Scientist: What surface of the target does this nanobody cover?

Colleague: The target is a bacterial BrnT family toxin. The nanobody lies along an exposed strand and reaches the neighbouring loops and helices, where hydrophobic side chains mingle with glutamates. All structures and binding outcomes here are computed predictions, not measurements.

Scientist: The target sequence is: MKFEYDSEKSVSNHNKHGINFHEAQSLWEDPEYIEIPAITSDEPQFLVIGKINGKHWSGVITYRGECIRIISVRRSRKEEIDLYES

The starting nanobody is: QLQLVESGGGLVQPGGSLRLSCEASGFTFRFYSMGWYRQAPGKQRELVAFIYVLGGAKYADSVKGRFTISRDNAKNTVYLQMNSLRPEDTAIYYCAKALGVRIRSGEEFVDYWGKGTPVTVSS

The predicted pose of the binder on its target:
């Protein structure tokens, strides 16, 4: 599994949300992770919900061929956690 | 308005083949995983085949090697090619749209069902 991201956005995401995009790659190690579509205009985006060290995180991503582009990552909202635990 | 319209069902002899189609409208088809489920009389609805957004597929053990799910994003259509049909494949076959997917297990969160297309396999 290959990842890409904007390094400046990764730093700002860590400052804002407490996780950088290297750390966020651990979402894909969660065997229970969920993928749902995110509403977009042109390029399909997806919300990935998973657990890292017992905490729920939600990442916005897009696919570029075999590569996963990480756009943003934040703590999961209540409704996202409810779907994950359902 | 969201619609899933199944077609291609019918009566077929054991060993025969059918190709089911499900034409989708009212949502951006290419963003969603899609599935085929079936329900035989007196039984619970069960997964037959599921296709992920990126084209990977999952099959029930009972149909592996005989059925193939595919999708055509340009036509907003998901297909189920059913070969080597058996009497136990007799059921109503439903197209399903998933809200999301637990990727590794393939657990689908279905939020819309088609009306179904009946398939009867009988000599």
């Amino acid at each position: 599994m290959k990842f890409e991201y904007d390094s400046e956005k990764s730093v700002s995401n860590h400052n804002k949300h407490g996780i950088n995009f290297h750390e966020a790659q651990s979402l894909w190690e969660d065997p229970e992770y969920i993928e749902i579509p995110a509403i977009t205009s042109d390029e399909p985006q997806f919300l990935v919900i998973g657990k890292i060290n017992g905490k729920h995180w939600s990442g916005v991503i897009t696919y570029r061929g075999e590569c996963i582009r990480i756009i943003s990552v934040r703590r999961s909202r209540k409704e996202e956690i409810d779907l994950y635990e359902s | 308005q969201l619609q899933l319209v199944e077609s291609g069902g019918g009566l077929v002899q054991p060993g025969g083949s059918l190709r089911l189609s499900c034409e989708a409208s009212g949502f951006t088809f290419r963003f969603y995983s899609m599935g085929w489920y079936r329900q035989a009389p007196g039984k619970q609805r069960e997964l037959v085949a599921f296709i992920y957004v990126l084209g990977g597929a999952k099959y029930a053990d009972s149909v592996k090697g005989r059925f193939t799910i595919s999708r055509d994003n340009a036509k907003n259509t998901v297909y189920l090619q059913m070969n080597s049909l058996r009497p136990e494949d007799t059921a109503i076959y439903y197209c399903a749209k998933a809200l999301g997917v637990r990727i590794r297990s393939g657990e689908e969160f279905v939020d819309y069902w088609g009306k179904g297309t009946p398939v009867t396999v009988s000599s």

Numbering runs sequentially along each chain, with no antibody scheme. In the binder's CDR3 loop, Val101 makes a backbone-to-backbone hydrogen bond with target Glu35. How does the Val101 to Lys variant bind compared with the start?

Colleague: It is predicted to bind far more weakly, so the start remains the incumbent, our best design so far. No reliable pose emerges. Valine favors an extended backbone, and lysine may support the pairing with the target strand less well, despite the nearby acids.

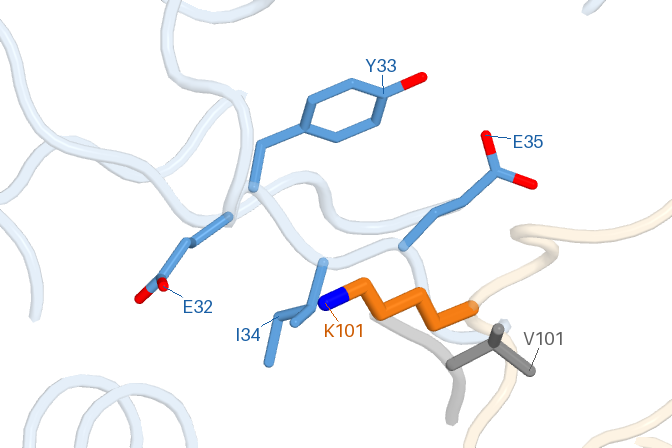
Binder Val101 to Lys, with the old side chain gray, the new one orange, and target Glu32, Tyr33, Ile34 and Glu35 blue. Each close-up shows one of several predicted models, with close polar atoms joined by dashes; the description keeps to bonds found in a majority of the models.

Scientist: Binder Ile103 pairs its backbone with target Tyr33 and rests against Tyr33 and Glu35. Would binding suffer with Ile103 to Phe?

Colleague: Yes, predicted binding suffers badly, and the incumbent stays. The variant has no dependable placement, so I can only infer that the aromatic ring is too bulky here.

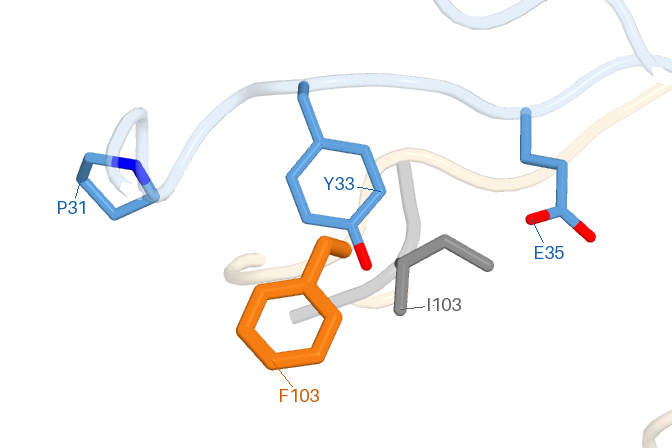
Binder Ile103 to Phe beside target Pro31, Tyr33 and Glu35.

Scientist: Binder Arg102 forms a salt bridge with target Glu32, lies against Glu32 and Ile34, and hydrogen-bonds to the backbones of Glu32 and Tyr84. Does Arg102 to Lys gain affinity?

Colleague: No, it sharply reduces predicted affinity, and the pose becomes uncertain. Positive charge alone seems insufficient. Arginine's flat guanidinium group can donate hydrogen bonds across a span that lysine's amine probably cannot cover.

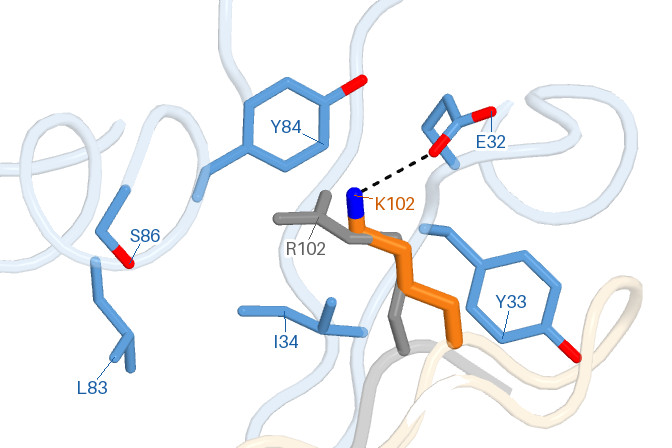
Binder Arg102 to Lys, with target residues including Glu32, Ile34 and Tyr84.

Scientist: Back at binder Val101, paired with target Glu35, how does Val101 to Trp compare with the incumbent?

Colleague: Modelled binding is much weaker, with no trustworthy pose. Tryptophan and lysine are chemically very different, but both are longer than valine and lack its branch at the beta carbon. That suggests a compact, strand-favoring residue suits this position.

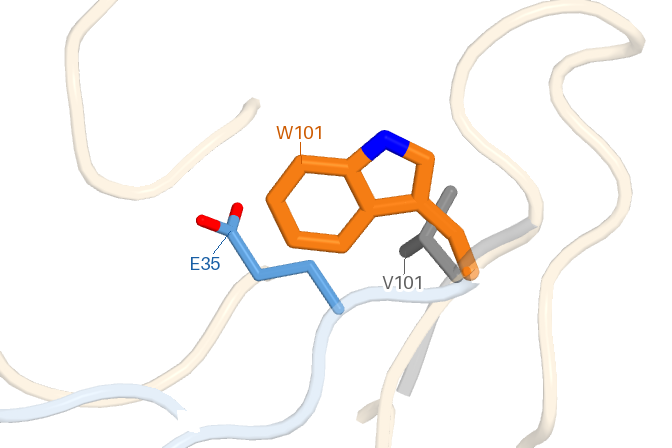
Binder Val101 to Trp beside target Glu35.

Scientist: Would binding suffer with Ile103 to Pro, given that the binder's isoleucine hydrogen-bonds to the target's Tyr33 backbone and touches Tyr33 and Glu35?

Colleague: No, binding is actually predicted to improve, and this becomes the incumbent. Proline has no amide hydrogen, and the backbone bond disappears, but the packing against Tyr33 and Glu35 survives. Binder Arg104 also gains contact with Tyr33. The ring may hold CDR3 in a fitting shape, repaying the lost bond.

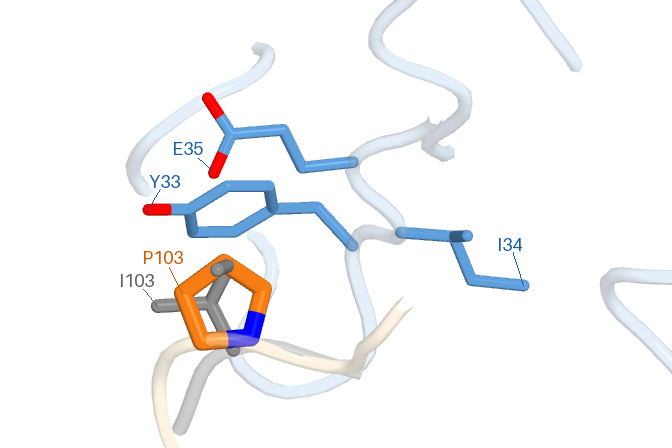
Binder Ile103 to Pro beside target Tyr33, Ile34 and Glu35.

Scientist: With binder Pro103 now resting on target Tyr33 and Glu35, is Pro103 to Leu a replacement that gains affinity?

Colleague: No, computed affinity falls steeply, and no convincing complex forms. Leucine is hydrophobic like proline and isoleucine, but leaves the backbone freer than either, which may be the difficulty.

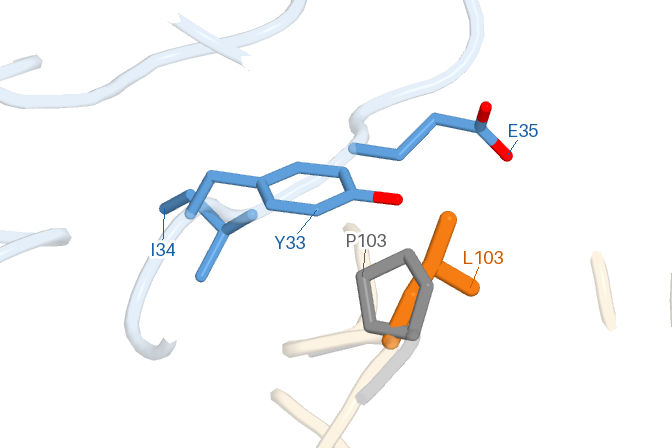
Binder Pro103 to Leu beside target Tyr33, Ile34 and Glu35.

Scientist: Further along CDR3, Phe109 sits against target Ile34 and Leu83. Describe how the Phe109 to Tyr variant binds.

Colleague: It is expected to bind far more weakly than the incumbent, and its placement is unresolved. Tyrosine adds only a hydroxyl. On this hydrophobic patch, that group might crowd its neighbours or lose water without finding a hydrogen-bond partner.

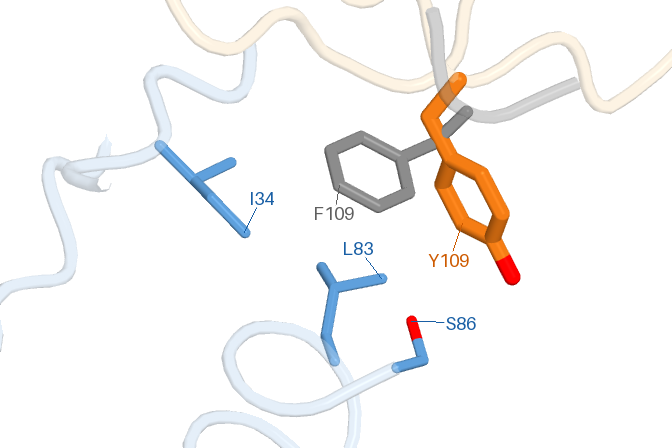
Binder Phe109 to Tyr beside target Ile34, Leu83 and Ser86.

Scientist: Pro103 to Ala removes the binder ring that touches target Tyr33 and Glu35. Would binding suffer?

Colleague: Yes, severely in the prediction, which offers no reliable contacts. Being small is apparently not enough. Alanine probably gives up both packing surface and backbone restraint.

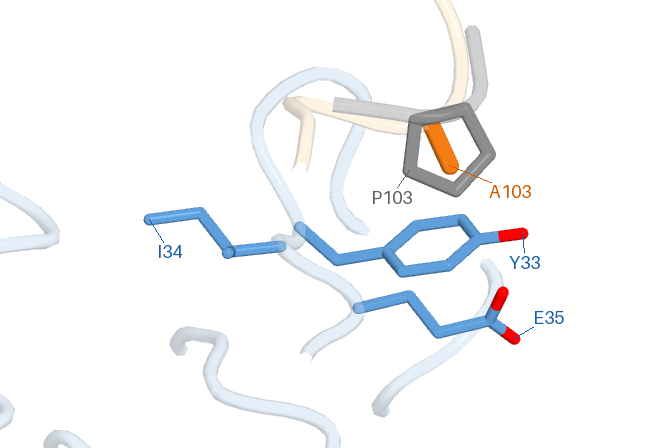
Binder Pro103 to Ala beside target Tyr33, Ile34 and Glu35.

Scientist: Take Pro103 to Trp together with Arg104 to Tyr. The binder's proline meets target Tyr33 and Glu35, while its arginine hydrogen-bonds to the Trp28 backbone and leans on Pro31 and Tyr33. Does the pair gain affinity?

Colleague: No, predicted affinity drops greatly, so both old residues stay. The variant finds no clear pose. The aromatic rings may crowd the site, and proline's restraint is gone, but neither replacement can be blamed alone.

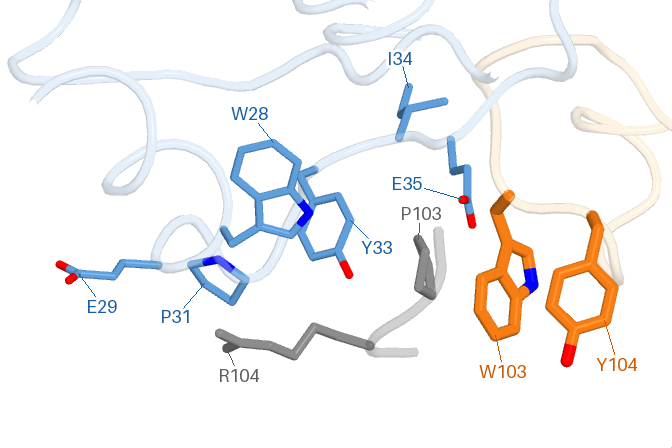
Binder Pro103 to Trp and Arg104 to Tyr, laid onto the earlier design's pose, with target residues including Trp28, Pro31, Tyr33 and Glu35.

Scientist: What about Arg30 to Ser in CDR1 with Leu54 to Gln in CDR2? In the incumbent, Arg30 has no lasting target contact, while Leu54 touches target Phe46 and Tyr63. How does that variant bind?

Colleague: It is predicted to bind more tightly, and both replacements enter the incumbent. Neither new residue holds a steady contact. Elsewhere, binder Leu99 gains packing against target Ile36, while binder Phe31 leaves target Ile39 and Thr40. The binder may settle differently, but the contacts do not show which replacement helps.

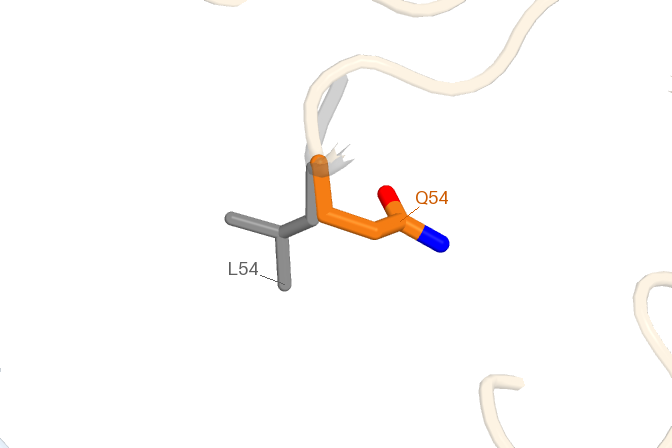
Binder Leu54 to Gln, with the old binder laid onto the new pose and no target residue near enough to draw.

Scientist: Now combine Ala57 to Thr in CDR2 with Arg104 to Gly. Binder Ala57 has no regular partner, whereas Arg104 engages target Trp28, Pro31 and Tyr33. Would binding suffer?

Colleague: Yes, modelled binding suffers heavily, and neither is kept. Thr57 likewise finds no partner, and Gly104 only grazes Pro31. Binder Val53 gains target Phe46, but binder Leu99 and Pro103 lose their packing on Ile36 and Glu35, respectively. Losing arginine's contacts and loosening the loop is a plausible cause, though this pair does not isolate it.

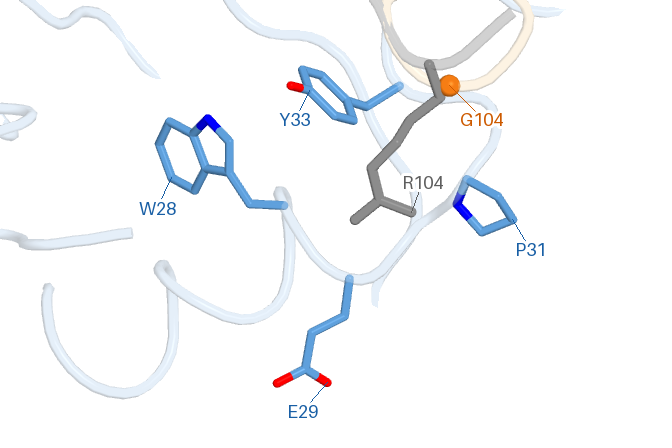
Binder Arg104 to Gly beside target Trp28, Glu29, Pro31 and Tyr33.

Scientist: Binder Ser105 makes no consistent contact with the target. Does Ser105 to Arg gain affinity?

Colleague: No, it reduces predicted affinity, so serine stays. Arg105 does touch target Pro31 and Glu32, forming a salt bridge with the latter. Binder Arg104 also gains a hydrogen bond to the target's Glu29 backbone, and binder Val53 meets Phe46. However, binder Leu99, Pro103 and Phe109 lose their packing on target Ile36, Glu35 and Leu83, respectively. The new interactions may pull CDR3 away from more valuable ones.

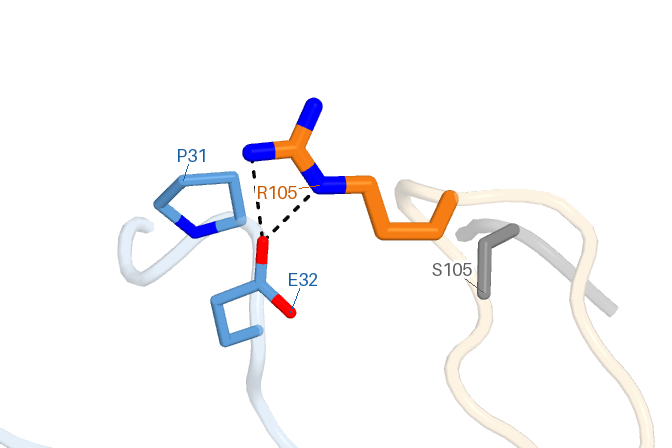
Binder Ser105 to Arg beside target Pro31 and Glu32.

Scientist: Returning to binder Phe109, against target Ile34 and Leu83, how does Phe109 to Val compare?

Colleague: It is predicted to bind about as well as the incumbent, which keeps phenylalanine. Valine still reaches both partners. Binder Phe31 and Tyr32 trade target Pro44 and Pro37 for Ile39, and binder Arg102 loses its packing against Glu32. Considering the tyrosine result, being nonpolar seems to matter more here than being aromatic.

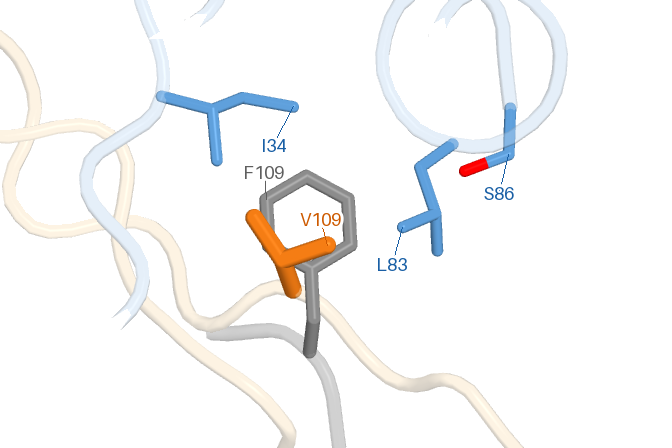
Binder Phe109 to Val beside target Ile34, Leu83 and Ser86.

Scientist: In the present incumbent, Pro103 touches target Ile34 as well as Tyr33 and Glu35. Would binding suffer with Pro103 to Leu in this background?

Colleague: Yes, computed binding is again far poorer, with no credible pose. The preference for proline survives the changes in the other loops, consistent with a local need for backbone restraint.

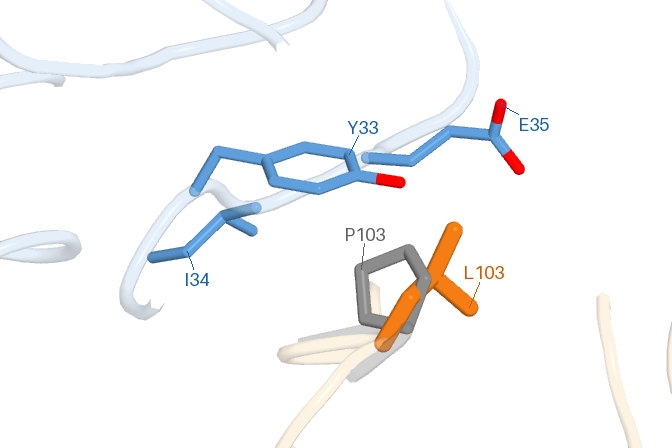
Binder Pro103 to Leu beside target Tyr33, Ile34 and Glu35.

Scientist: In the binder's CDR1, Tyr32 lies against target Pro37. Does Tyr32 to Leu gain affinity?

Colleague: No, predicted affinity is essentially unchanged, and the incumbent stands. Leu32 has no persistent contact, but binder Val53 picks up Pro37 and binder Gln54 reaches target Phe46. Those contacts may compensate for the missing ring.

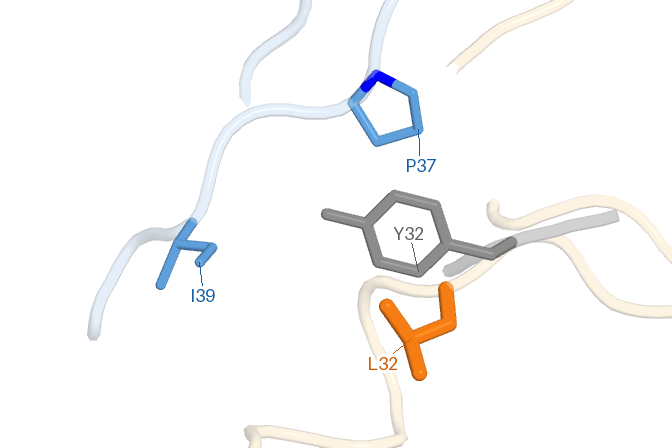
Binder Tyr32 to Leu beside target Pro37 and Ile39.

Scientist: And how does Tyr32 to Val bind, replacing that same binder ring on target Pro37?

Colleague: It is predicted to bind more tightly and becomes the incumbent. Val32 only brushes Pro37, so direct contacts do not explain the gain. Since leucine brings no benefit, valine's smaller size or beta branching may help the loop settle.

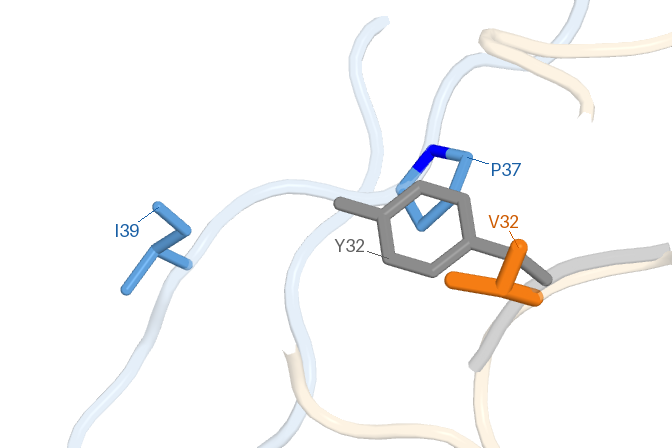
Binder Tyr32 to Val beside target Pro37 and Ile39.

Scientist: Which design comes out best overall?

Colleague: The one carrying Arg30 to Ser, Tyr32 to Val, Leu54 to Gln and Ile103 to Pro. Its predicted binding is far better than the start's, and its interface is modelled with confidence. Its sequence is: QLQLVESGGGLVQPGGSLRLSCEASGFTFSFVSMGWYRQAPGKQRELVAFIYVQGGAKYADSVKGRFTISRDNAKNTVYLQMNSLRPEDTAIYYCAKALGVRPRSGEEFVDYWGKGTPVTVSS

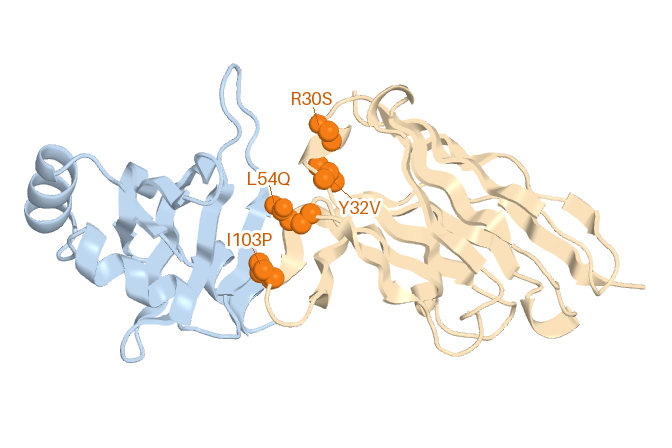
The whole final complex, with the target pale blue, the binder pale orange and the side chains that differ from the start as orange spheres.

Scientist: So what does this target want from a binder?

Colleague: The predictions favor a well-shaped CDR3 along the target strand from Tyr33 to Pro37. Compact binder Val101 pairs with the Glu35 backbone. Binder Arg102 bridges to Glu32 and bonds to the Glu32 and Tyr84 backbones, and lysine is a poor substitute. Proline is the best residue tried at 103, against Tyr33 and Glu35. Binder Arg104, reaching Trp28, Pro31 and Tyr33, looks worth keeping, although it is only replaced alongside other residues.

Around that core, they favor nonpolar packing: binder Leu99 on target Ile36 and Leu83, binder Phe31 on Pro44, and phenylalanine or valine at 109 on Ile34 and Leu83. They also favor valine at binder position 32 and the Ser30 and Gln54 pair, despite little direct contact. They disfavor long or bulky residues at 101, phenylalanine, leucine or alanine at 103, tyrosine at 109, and an added salt bridge from 105 that comes at the expense of existing packing.